User: The target is an S-protein homolog from Solanoideae: MKSSQFNLPTTFLVFTIYYSCSLVQCIQFTVLINNELTANLGAHCIIMGFDDGTLPIPQGTKGSFPVNFGDPKQEAIASFALTAQTSEGVHGTFVLFDNNRDSQRCENNICEWHVKNDGLYLNIQGNQVLQFKWSS

The starting design is an 87-residue minibinder: MRVEVEIYDKDGKPYESLDPEEVEEILRRVLMDPDAEVEVIEELDPGTYLVDIESDDVFLKYENVVSLETYVDEDGNIYRVIYRNLN

Predicted starting complex, target first:
């Protein structure tokens, strides 16, 4: 069935998520990725199981990625494959939002990440705390 | 707020056949905000638009931000929307 709200049988993974948000007050977190490298950063994101493709995040800028779900107890995950696009060569795949891990520590529903040469820092109560290291 | 918006299809090709009203409706759907104020100011290149947006979306709270959102409409058409606020 196709309607103004989404086709449920064909799109359970993707359209069901959108449909739930349209029918119920939605919960949104934002993954904010501050590129503090001296290179452009490629971010290939899979949000709630949906492959959103790759976003180039220029040096000195930020990438913003909404994560929407309908229930505070629902599993909600955003995974990011990050690659520096120049000679720094850092890369890795990281879960930058997990509702079970992050919903209580991302202030104002913003998971504010800072991407630096030695790894990924999450802002927790005003402090940048190292969460992941790059693969060597 | 004024942002640059690029709209691509499932194959990564610019959606070149959209008129301003269609662009505005796609953006309201992508923002998931039927009350969002969206006005296409100008088509900069095929599939690239200068747009005024008033919405509660978090990317509008920051300068020097890019955002990528994917929307699938009722007919299964896929729209990959890139916002750039690089002022």
């Amino acid at each position: 069935m196709k309607s103004s709200q989404f086709n449920l049988p064909t799109t359970f993974l993707v359209f069901t998520i959108y449909y739930s948000c349209s029918l119920v007050q939605c919960i949104q977190f934002t993954v904010l990725i501050n590129n503090e490298l001296t290179a452009n950063l490629g971010a290939h994101c899979i949000i709630m199981g949906f492959d959103d493709g790759t976003l180039p995040i220029p040096q000195g800028t930020k990438g913003s990625f909404p994560v929407n779900f309908g229930d505070p107890k629902q599993e909600a995950i955003a995974s990011f494959a990050l690659t520096a696009q120049t000679s720094e060569g850092v890369h890795g795949t990281f879960v930058l939002f997990d509702n079970n891990r992050d919903s209580q520590r991302c202030e104002n529903n913003i998971c504010e990440w800072h991407v630096k040469n030695d790894g990924l820092y999450l802002n927790i109560q005003g402090n940048q705390v190292l969460q992941f290291k790059w693969s060597s | 707020m004024r942002v640059e918006v690029e709209i691509y299809d499932k194959d990564g090709k610019p959606y070149e056949s959209l008129d301003p009203e269609e662009v505005e409706e796609i953006l309201r759907r992508v923002l998931m905000d039927p009350d969002a104020e969206v006005e296409v100011i100008e088509e900069l290149d095929p599939g690239t638009y200068l747009v005024d947006i008033e919405s509660d979306d978090v990317f509008l709270k920051y300068e020097n931000v890019v955002s990528l959102e994917t929307y699938v409409d009722e007919d299964g058409n896929i729209y990959r929307v890139i916002y750039r606020n690089l002022n």

How does it sit?

Reply: The structures and binding effects described here all come from prediction rather than measurement. The binder's fourth strand runs alongside a target strand, with N64 and V66 making backbone hydrogen bonds to target K62, and V66 also to target S64. Binder V66, L68 and I82 gather around target L55, while binder R80 hydrogen-bonds to the backbone of target D52.

User: The first round substitutes Y71P in the binder's fourth strand, where Y71 has no steady target contact. What is the expected outcome?

Reply: Binding is likely much impaired relative to the start, and the complex cannot be modelled reliably. Proline lacks a backbone NH and may distort the strand.

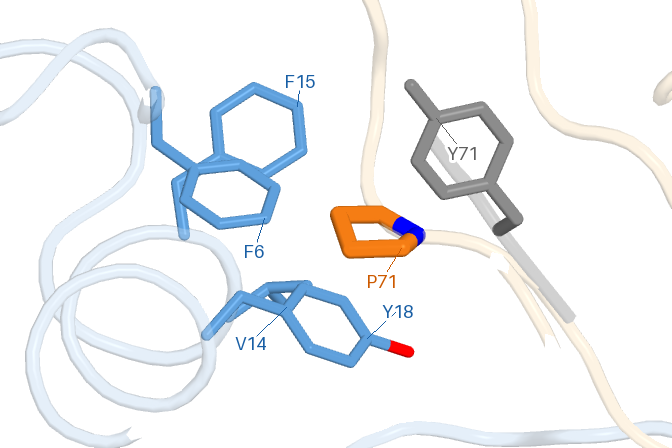
Y71P is overlaid on the earlier pose near target F15 and Y18, with the old side chain gray, the new one orange and target residues blue. Throughout, dashed lines are the polar contacts of just the one model drawn; the text goes by what most predictions agree on, which may be fewer bonds.

User: Next come V66D, L68S and T70V. V66 touches target L55 and I57, L68 touches target D52 and L55, and T70 meets target F50. Is binding tighter?

Reply: No, it is predicted to be far weaker, with no dependable pose. Putting polar groups against target L55 is a plausible cause, though the substitutions cannot be judged separately.

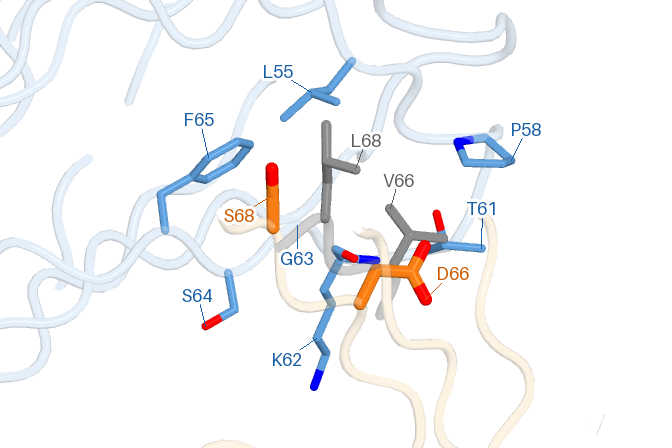
V66D and L68S are shown with target L55, K62, S64 and F65.

User: Binder E74, in a loop, grazes target K2. With E74R, is binding tightened or loosened?

Reply: Greatly loosened, by the look of the prediction, which leaves the binder's placement uncertain. Reversing the charge near a lysine could hurt, but so faint a contact explains little.

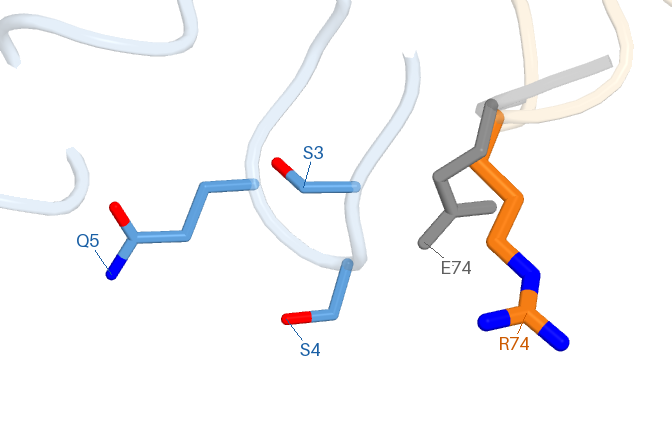
E74R is overlaid on the earlier pose beside target S3, S4 and Q5.

User: Binder E69 rests against target P66. What is expected of E69V?

Reply: Binding is likely much impaired, and no reliable pose emerges. Valine generally suits strands, but this position may prefer a polar or acidic side chain.

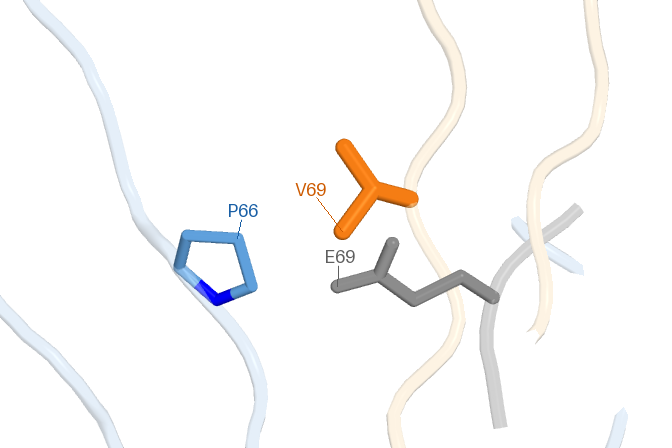
E69V is shown with target P66.

User: Binder V72, in the fourth strand, has no steady target contact. Does V72W bind more tightly?

Reply: Yes, it is predicted to. W72 lies against target Y18 and F50, so the large indole probably reaches aromatic surface that valine cannot. V72W becomes the baseline, the design on which further substitutions are made.

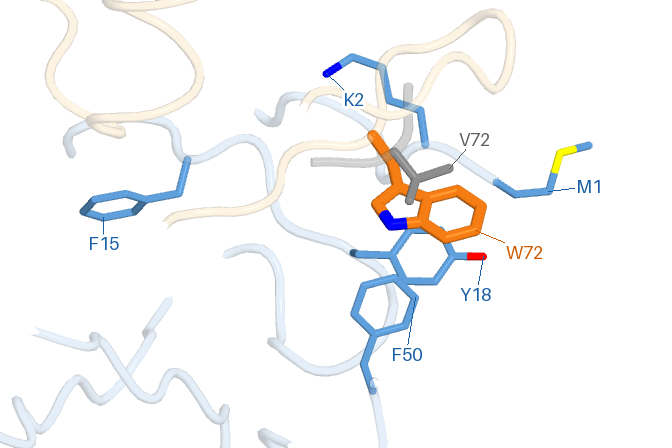
V72W is shown with target F15, Y18 and F50.

User: In this baseline, binder Y71 brushes target K2. Does Y71R tighten or loosen binding?

Reply: It loosens it sharply in the prediction, leaving no trustworthy pose. With proline also faring badly, the tyrosine may support the binder's own structure; its target contacts hardly account for either result.

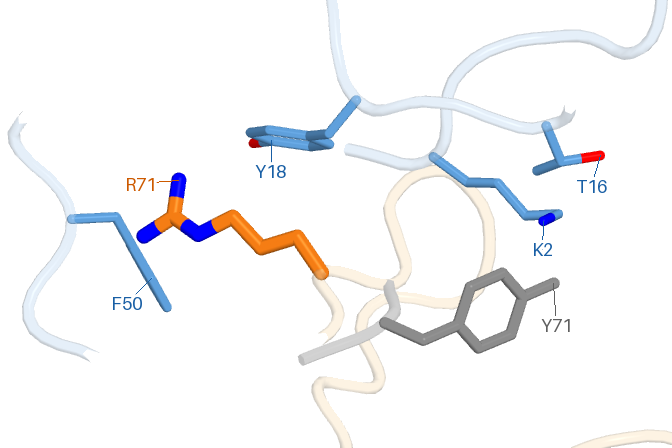
Y71R is overlaid on the earlier pose near target K2, Y18 and F50.

User: What about D35G, E74M and R80F together? Loop residues D35 and E74 have no steady target contact, while R80 hydrogen-bonds to the backbone of target D51 and D52.

Reply: Binding is likely far poorer than the baseline's, with the pose unresolved. Phenylalanine cannot make arginine's hydrogen bonds, although either loop substitution could also contribute.

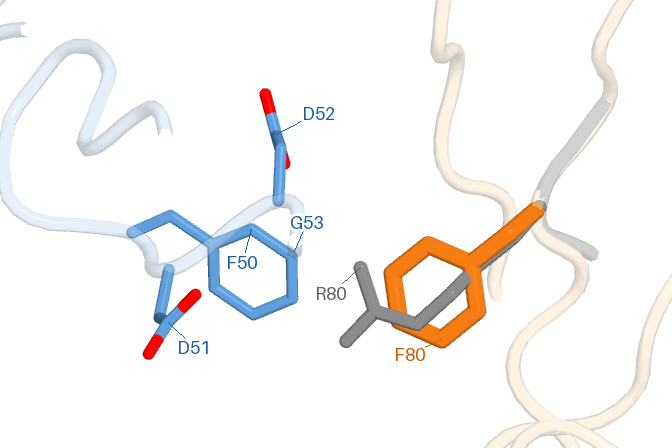
R80F is overlaid on the earlier pose beside target F50, D51 and D52.

User: Now V66I, W72G and Y83F. V66 touches target L55 and I57, W72 touches target Y18 and F50, and Y83 has no steady partner. Is binding tighter?

Reply: No, the prediction is far weaker binding and no settled arrangement. Glycine removes the aromatic contact and may loosen the strand, but its effect is not isolated here.

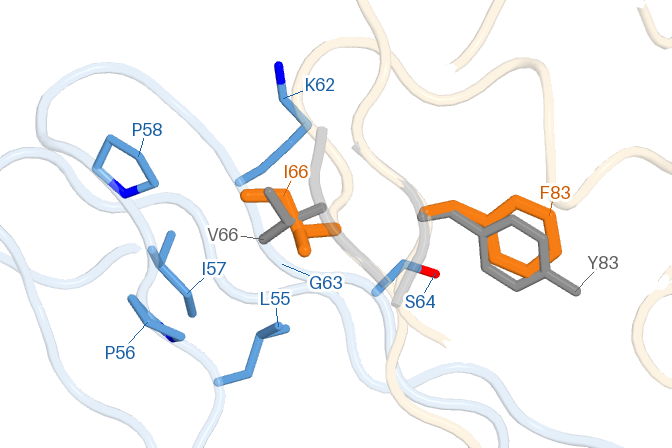
V66I and Y83F are overlaid on the earlier pose with target L55, I57 and K62.

User: Binder L68 sits against target D52, L55 and F65. Tightened or loosened with L68D?

Reply: Much loosened, going by the prediction, which cannot place the binder reliably. Aspartate would bring a negative charge into a largely hydrophobic site beside target D52, probably a poor match on both grounds.

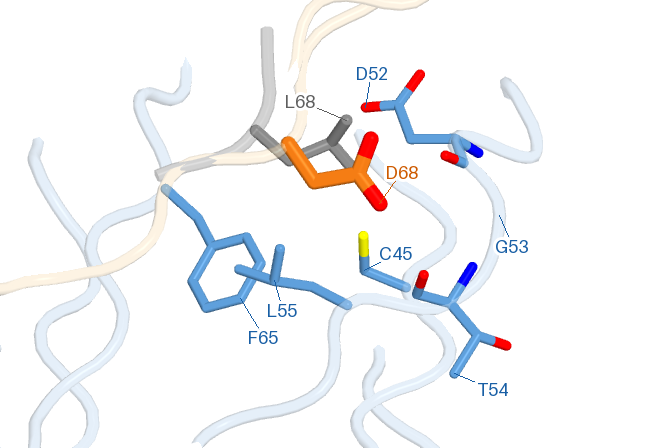
L68D is shown in the earlier pose with target D52, L55 and F65.

User: The next round combines R29M, V65I and I82L. R29, in the first helix, has no steady target contact; V65 touches target K62, and I82 touches target L55. What is expected?

Reply: Binding is likely heavily impaired, without a dependable pose. The two interface substitutions are conservative, so precise shape may matter, but the contacts do not identify a cause.

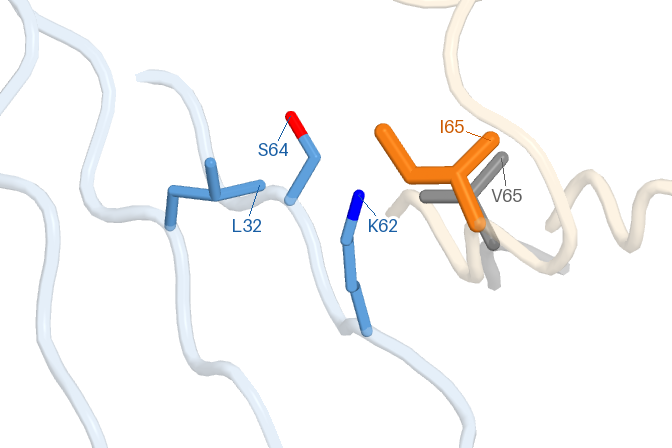
V65I is shown with target L32, K62 and S64.

User: Then R29Q, M32L and E69D. R29 has no steady target contact, M32 grazes target N68, and E69 rests on target P66. Does this variant bind more tightly?

Reply: Yes, tighter binding is predicted, with a shifted pose. Binder L32 settles against target N68, D69 keeps the contact with target P66, and Q29 has no steady partner. A better fit at position 32 may help, and position 69 stays acidic, unlike in E69V. No substitution can take sole credit, and all three enter the baseline.

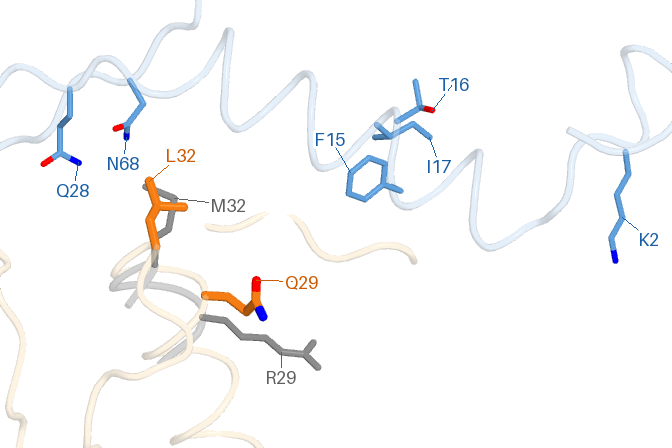
M32L and R29Q are shown with target F15, Q28 and N68.

User: Binder I82, in the fifth strand, contacts target L55. Does I82K tighten or loosen binding?

Reply: It is predicted to loosen it greatly, and the pose becomes uncertain. A charged lysine probably suits the hydrophobic cluster around target L55 poorly.

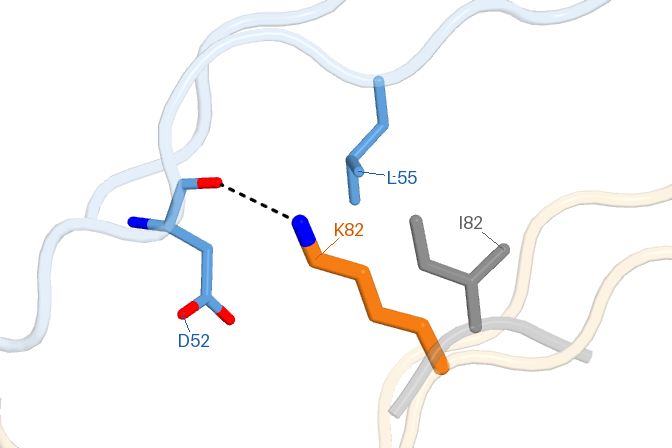
I82K is shown with target D52 and L55.

User: Binder V66 touches target L55 and I57 and pairs its backbone with target K62 and S64. What is the expected outcome of V66S?

Reply: Binding is likely impaired relative to the baseline. S66 keeps the backbone bonds and target L55 but loses target I57. As the pose shifts, binder L68 trades target D52 for G53 and T54, binder T70 hydrogen-bonds to target D52's backbone, and binder L86 leaves target T61. The gains apparently do not replace valine's hydrophobic fit.

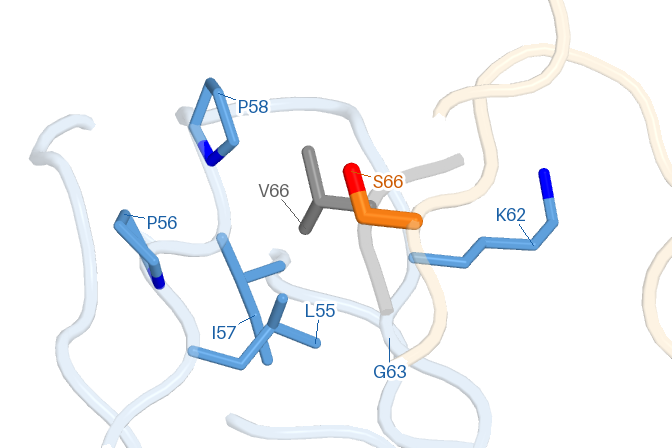
V66S is shown with target L55, I57 and K62.

User: Binder E63, in a loop, has a backbone hydrogen bond with target K62. Does E63R bind more tightly?

Reply: No, predicted binding is far weaker, with no reliable pose. Arginine could in principle keep a backbone bond, so the trouble may be its positive charge near that lysine.

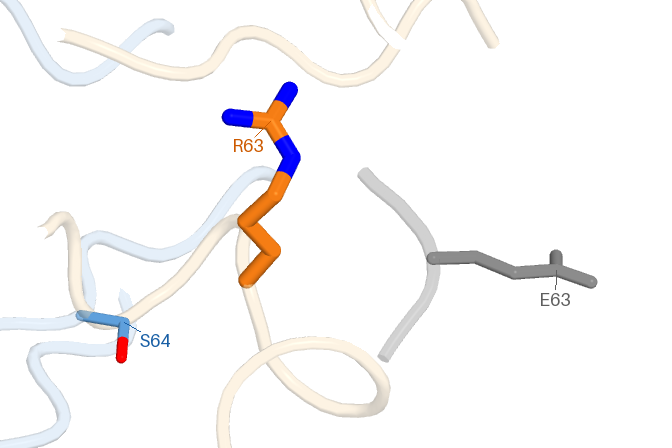
E63R is overlaid on the earlier pose beside target S64.

User: Binder V58, also in a loop, touches target T30 and I110. Is V58I tighter or looser?

Reply: Far looser, as modelled. I58 keeps both partners, but the pose shifts: binder L68 loses target F65 and its backbone bond with target S64, and binder D69 loses target P66. The extra methyl group may be enough to pry the paired strands apart.

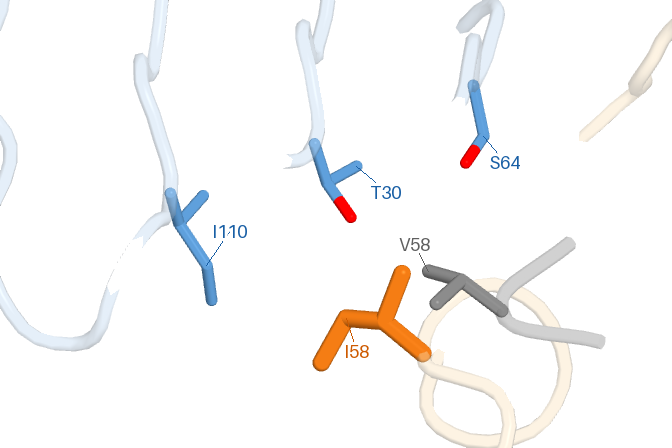
V58I is shown with target T30, S64 and I110.

User: Binder L68 now touches target D52, L55 and F65, and shares a backbone bond with target S64. What is expected of L68M?

Reply: Binding is likely impaired, though less than with aspartate. In a shifted pose, M68 touches target D52, G53, T54 and L55, but loses F65 and the S64 bond. Hydrophobicity alone seems insufficient, and leucine's branched shape probably fits better.

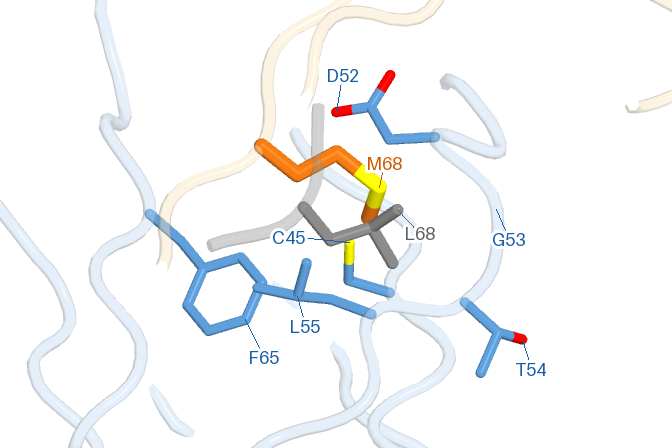
L68M is shown with target D52, G53, T54, L55 and F65.

User: Binder R84, in the fifth strand, has no steady target contact. Does R84I bind more tightly?

Reply: No, much weaker binding is expected, and the binder's position is unresolved. The contacts offer no explanation.

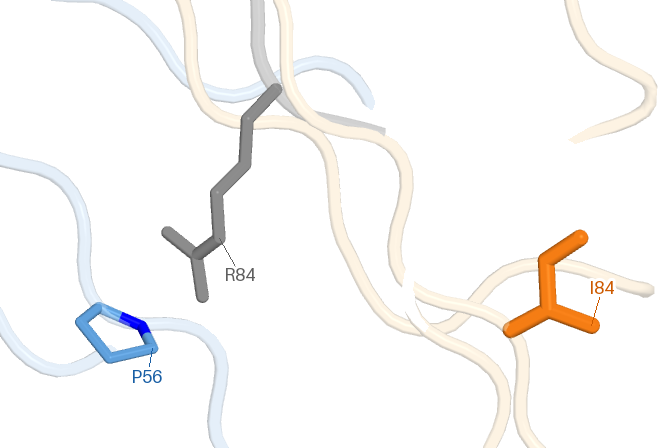
R84I is overlaid on the earlier pose near target P56.

User: Binder R80 lies against target D52 and hydrogen-bonds to its backbone. Tightened or loosened with R80W?

Reply: Strongly loosened, by the look of the prediction, with no dependable pose. Both aromatic replacements occur in poorly faring variants, suggesting that this acidic stretch of the target prefers a flexible, positive hydrogen-bond donor.

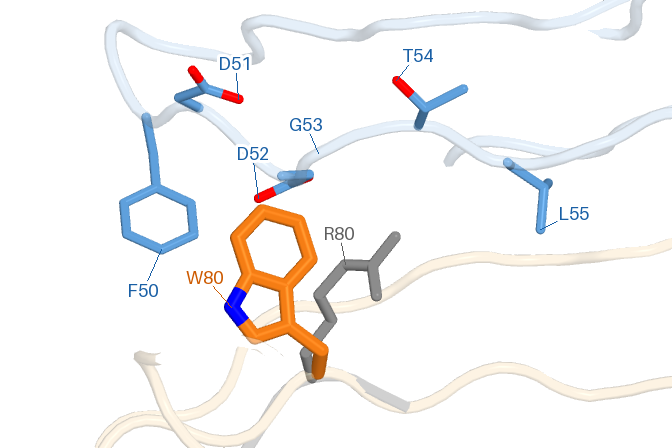
R80W is overlaid on the earlier pose near target F50, D51, D52 and L55.

User: Binder D57, in a loop, has no steady target contact. What is the expected outcome of D57Q?

Reply: Binding is likely improved relative to the baseline. Q57 just brushes target Q28 and P66, the pose shifts, and binder L86 leaves target T61. Such light contacts explain little, though a longer, neutral side chain may sit more easily here. D57Q is kept.

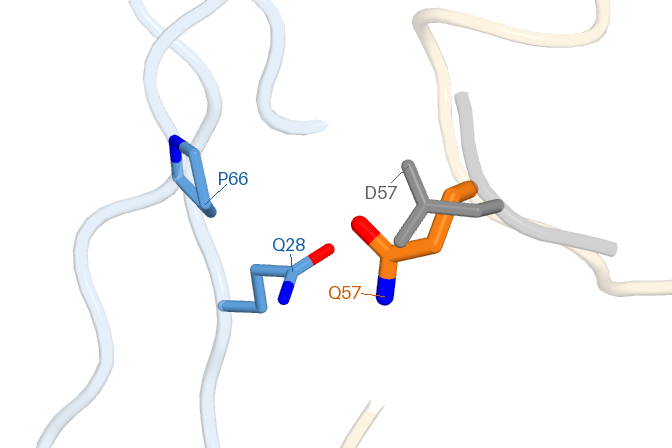
D57Q is shown with target Q28 and P66.

User: Which design is best overall?

Reply: The one carrying R29Q, M32L, D57Q, E69D and V72W. It is predicted to bind far better than the start, with a confidently modelled interface.

Its sequence is: MRVEVEIYDKDGKPYESLDPEEVEEILRQVLLDPDAEVEVIEELDPGTYLVDIESDQVFLKYENVVSLDTYWDEDGNIYRVIYRNLN

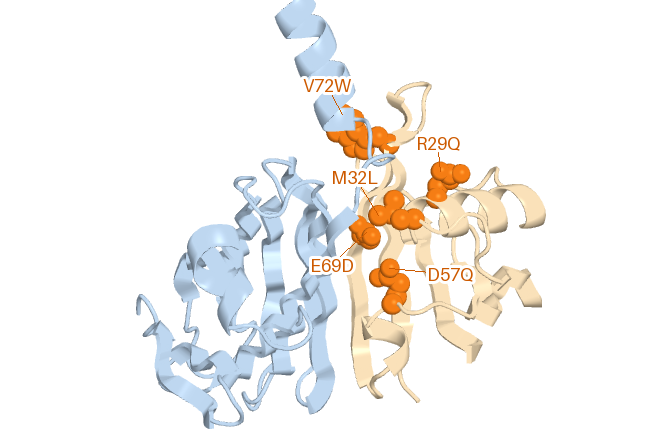
The final complex shows the target in pale blue and the binder in pale orange, with side chains that differ from the start as orange spheres.

User: What does this target want from a binder?

Reply: The predictions favor a strand paired with the target's own, with binder N64, V66 and L68 making backbone bonds to target K62 and S64. Beside it they favor branched hydrophobic side chains around target L55: V66, which also reaches target I57, L68, which also reaches target F65, and I82. Binder V58 suits target T30 and I110, with apparently no room to grow.

Farther along, they favor a large aromatic at binder position 72 against target F50, and arginine at 80 bonding to the backbone of target D52, a residue that binder T70 also hydrogen-bonds to in the final design. The best design keeps position 69 acidic against target P66, despite the like charge of target D52 nearby, and has leucine at 32 against target N68 and glutamine at 57.

They disfavor polar or charged groups in the hydrophobic cluster, an aromatic at binder position 80, valine at 69, and arginine at 63 or 74. Binder Y71 and R84 also seem best left alone, although they have little or no contact with the target.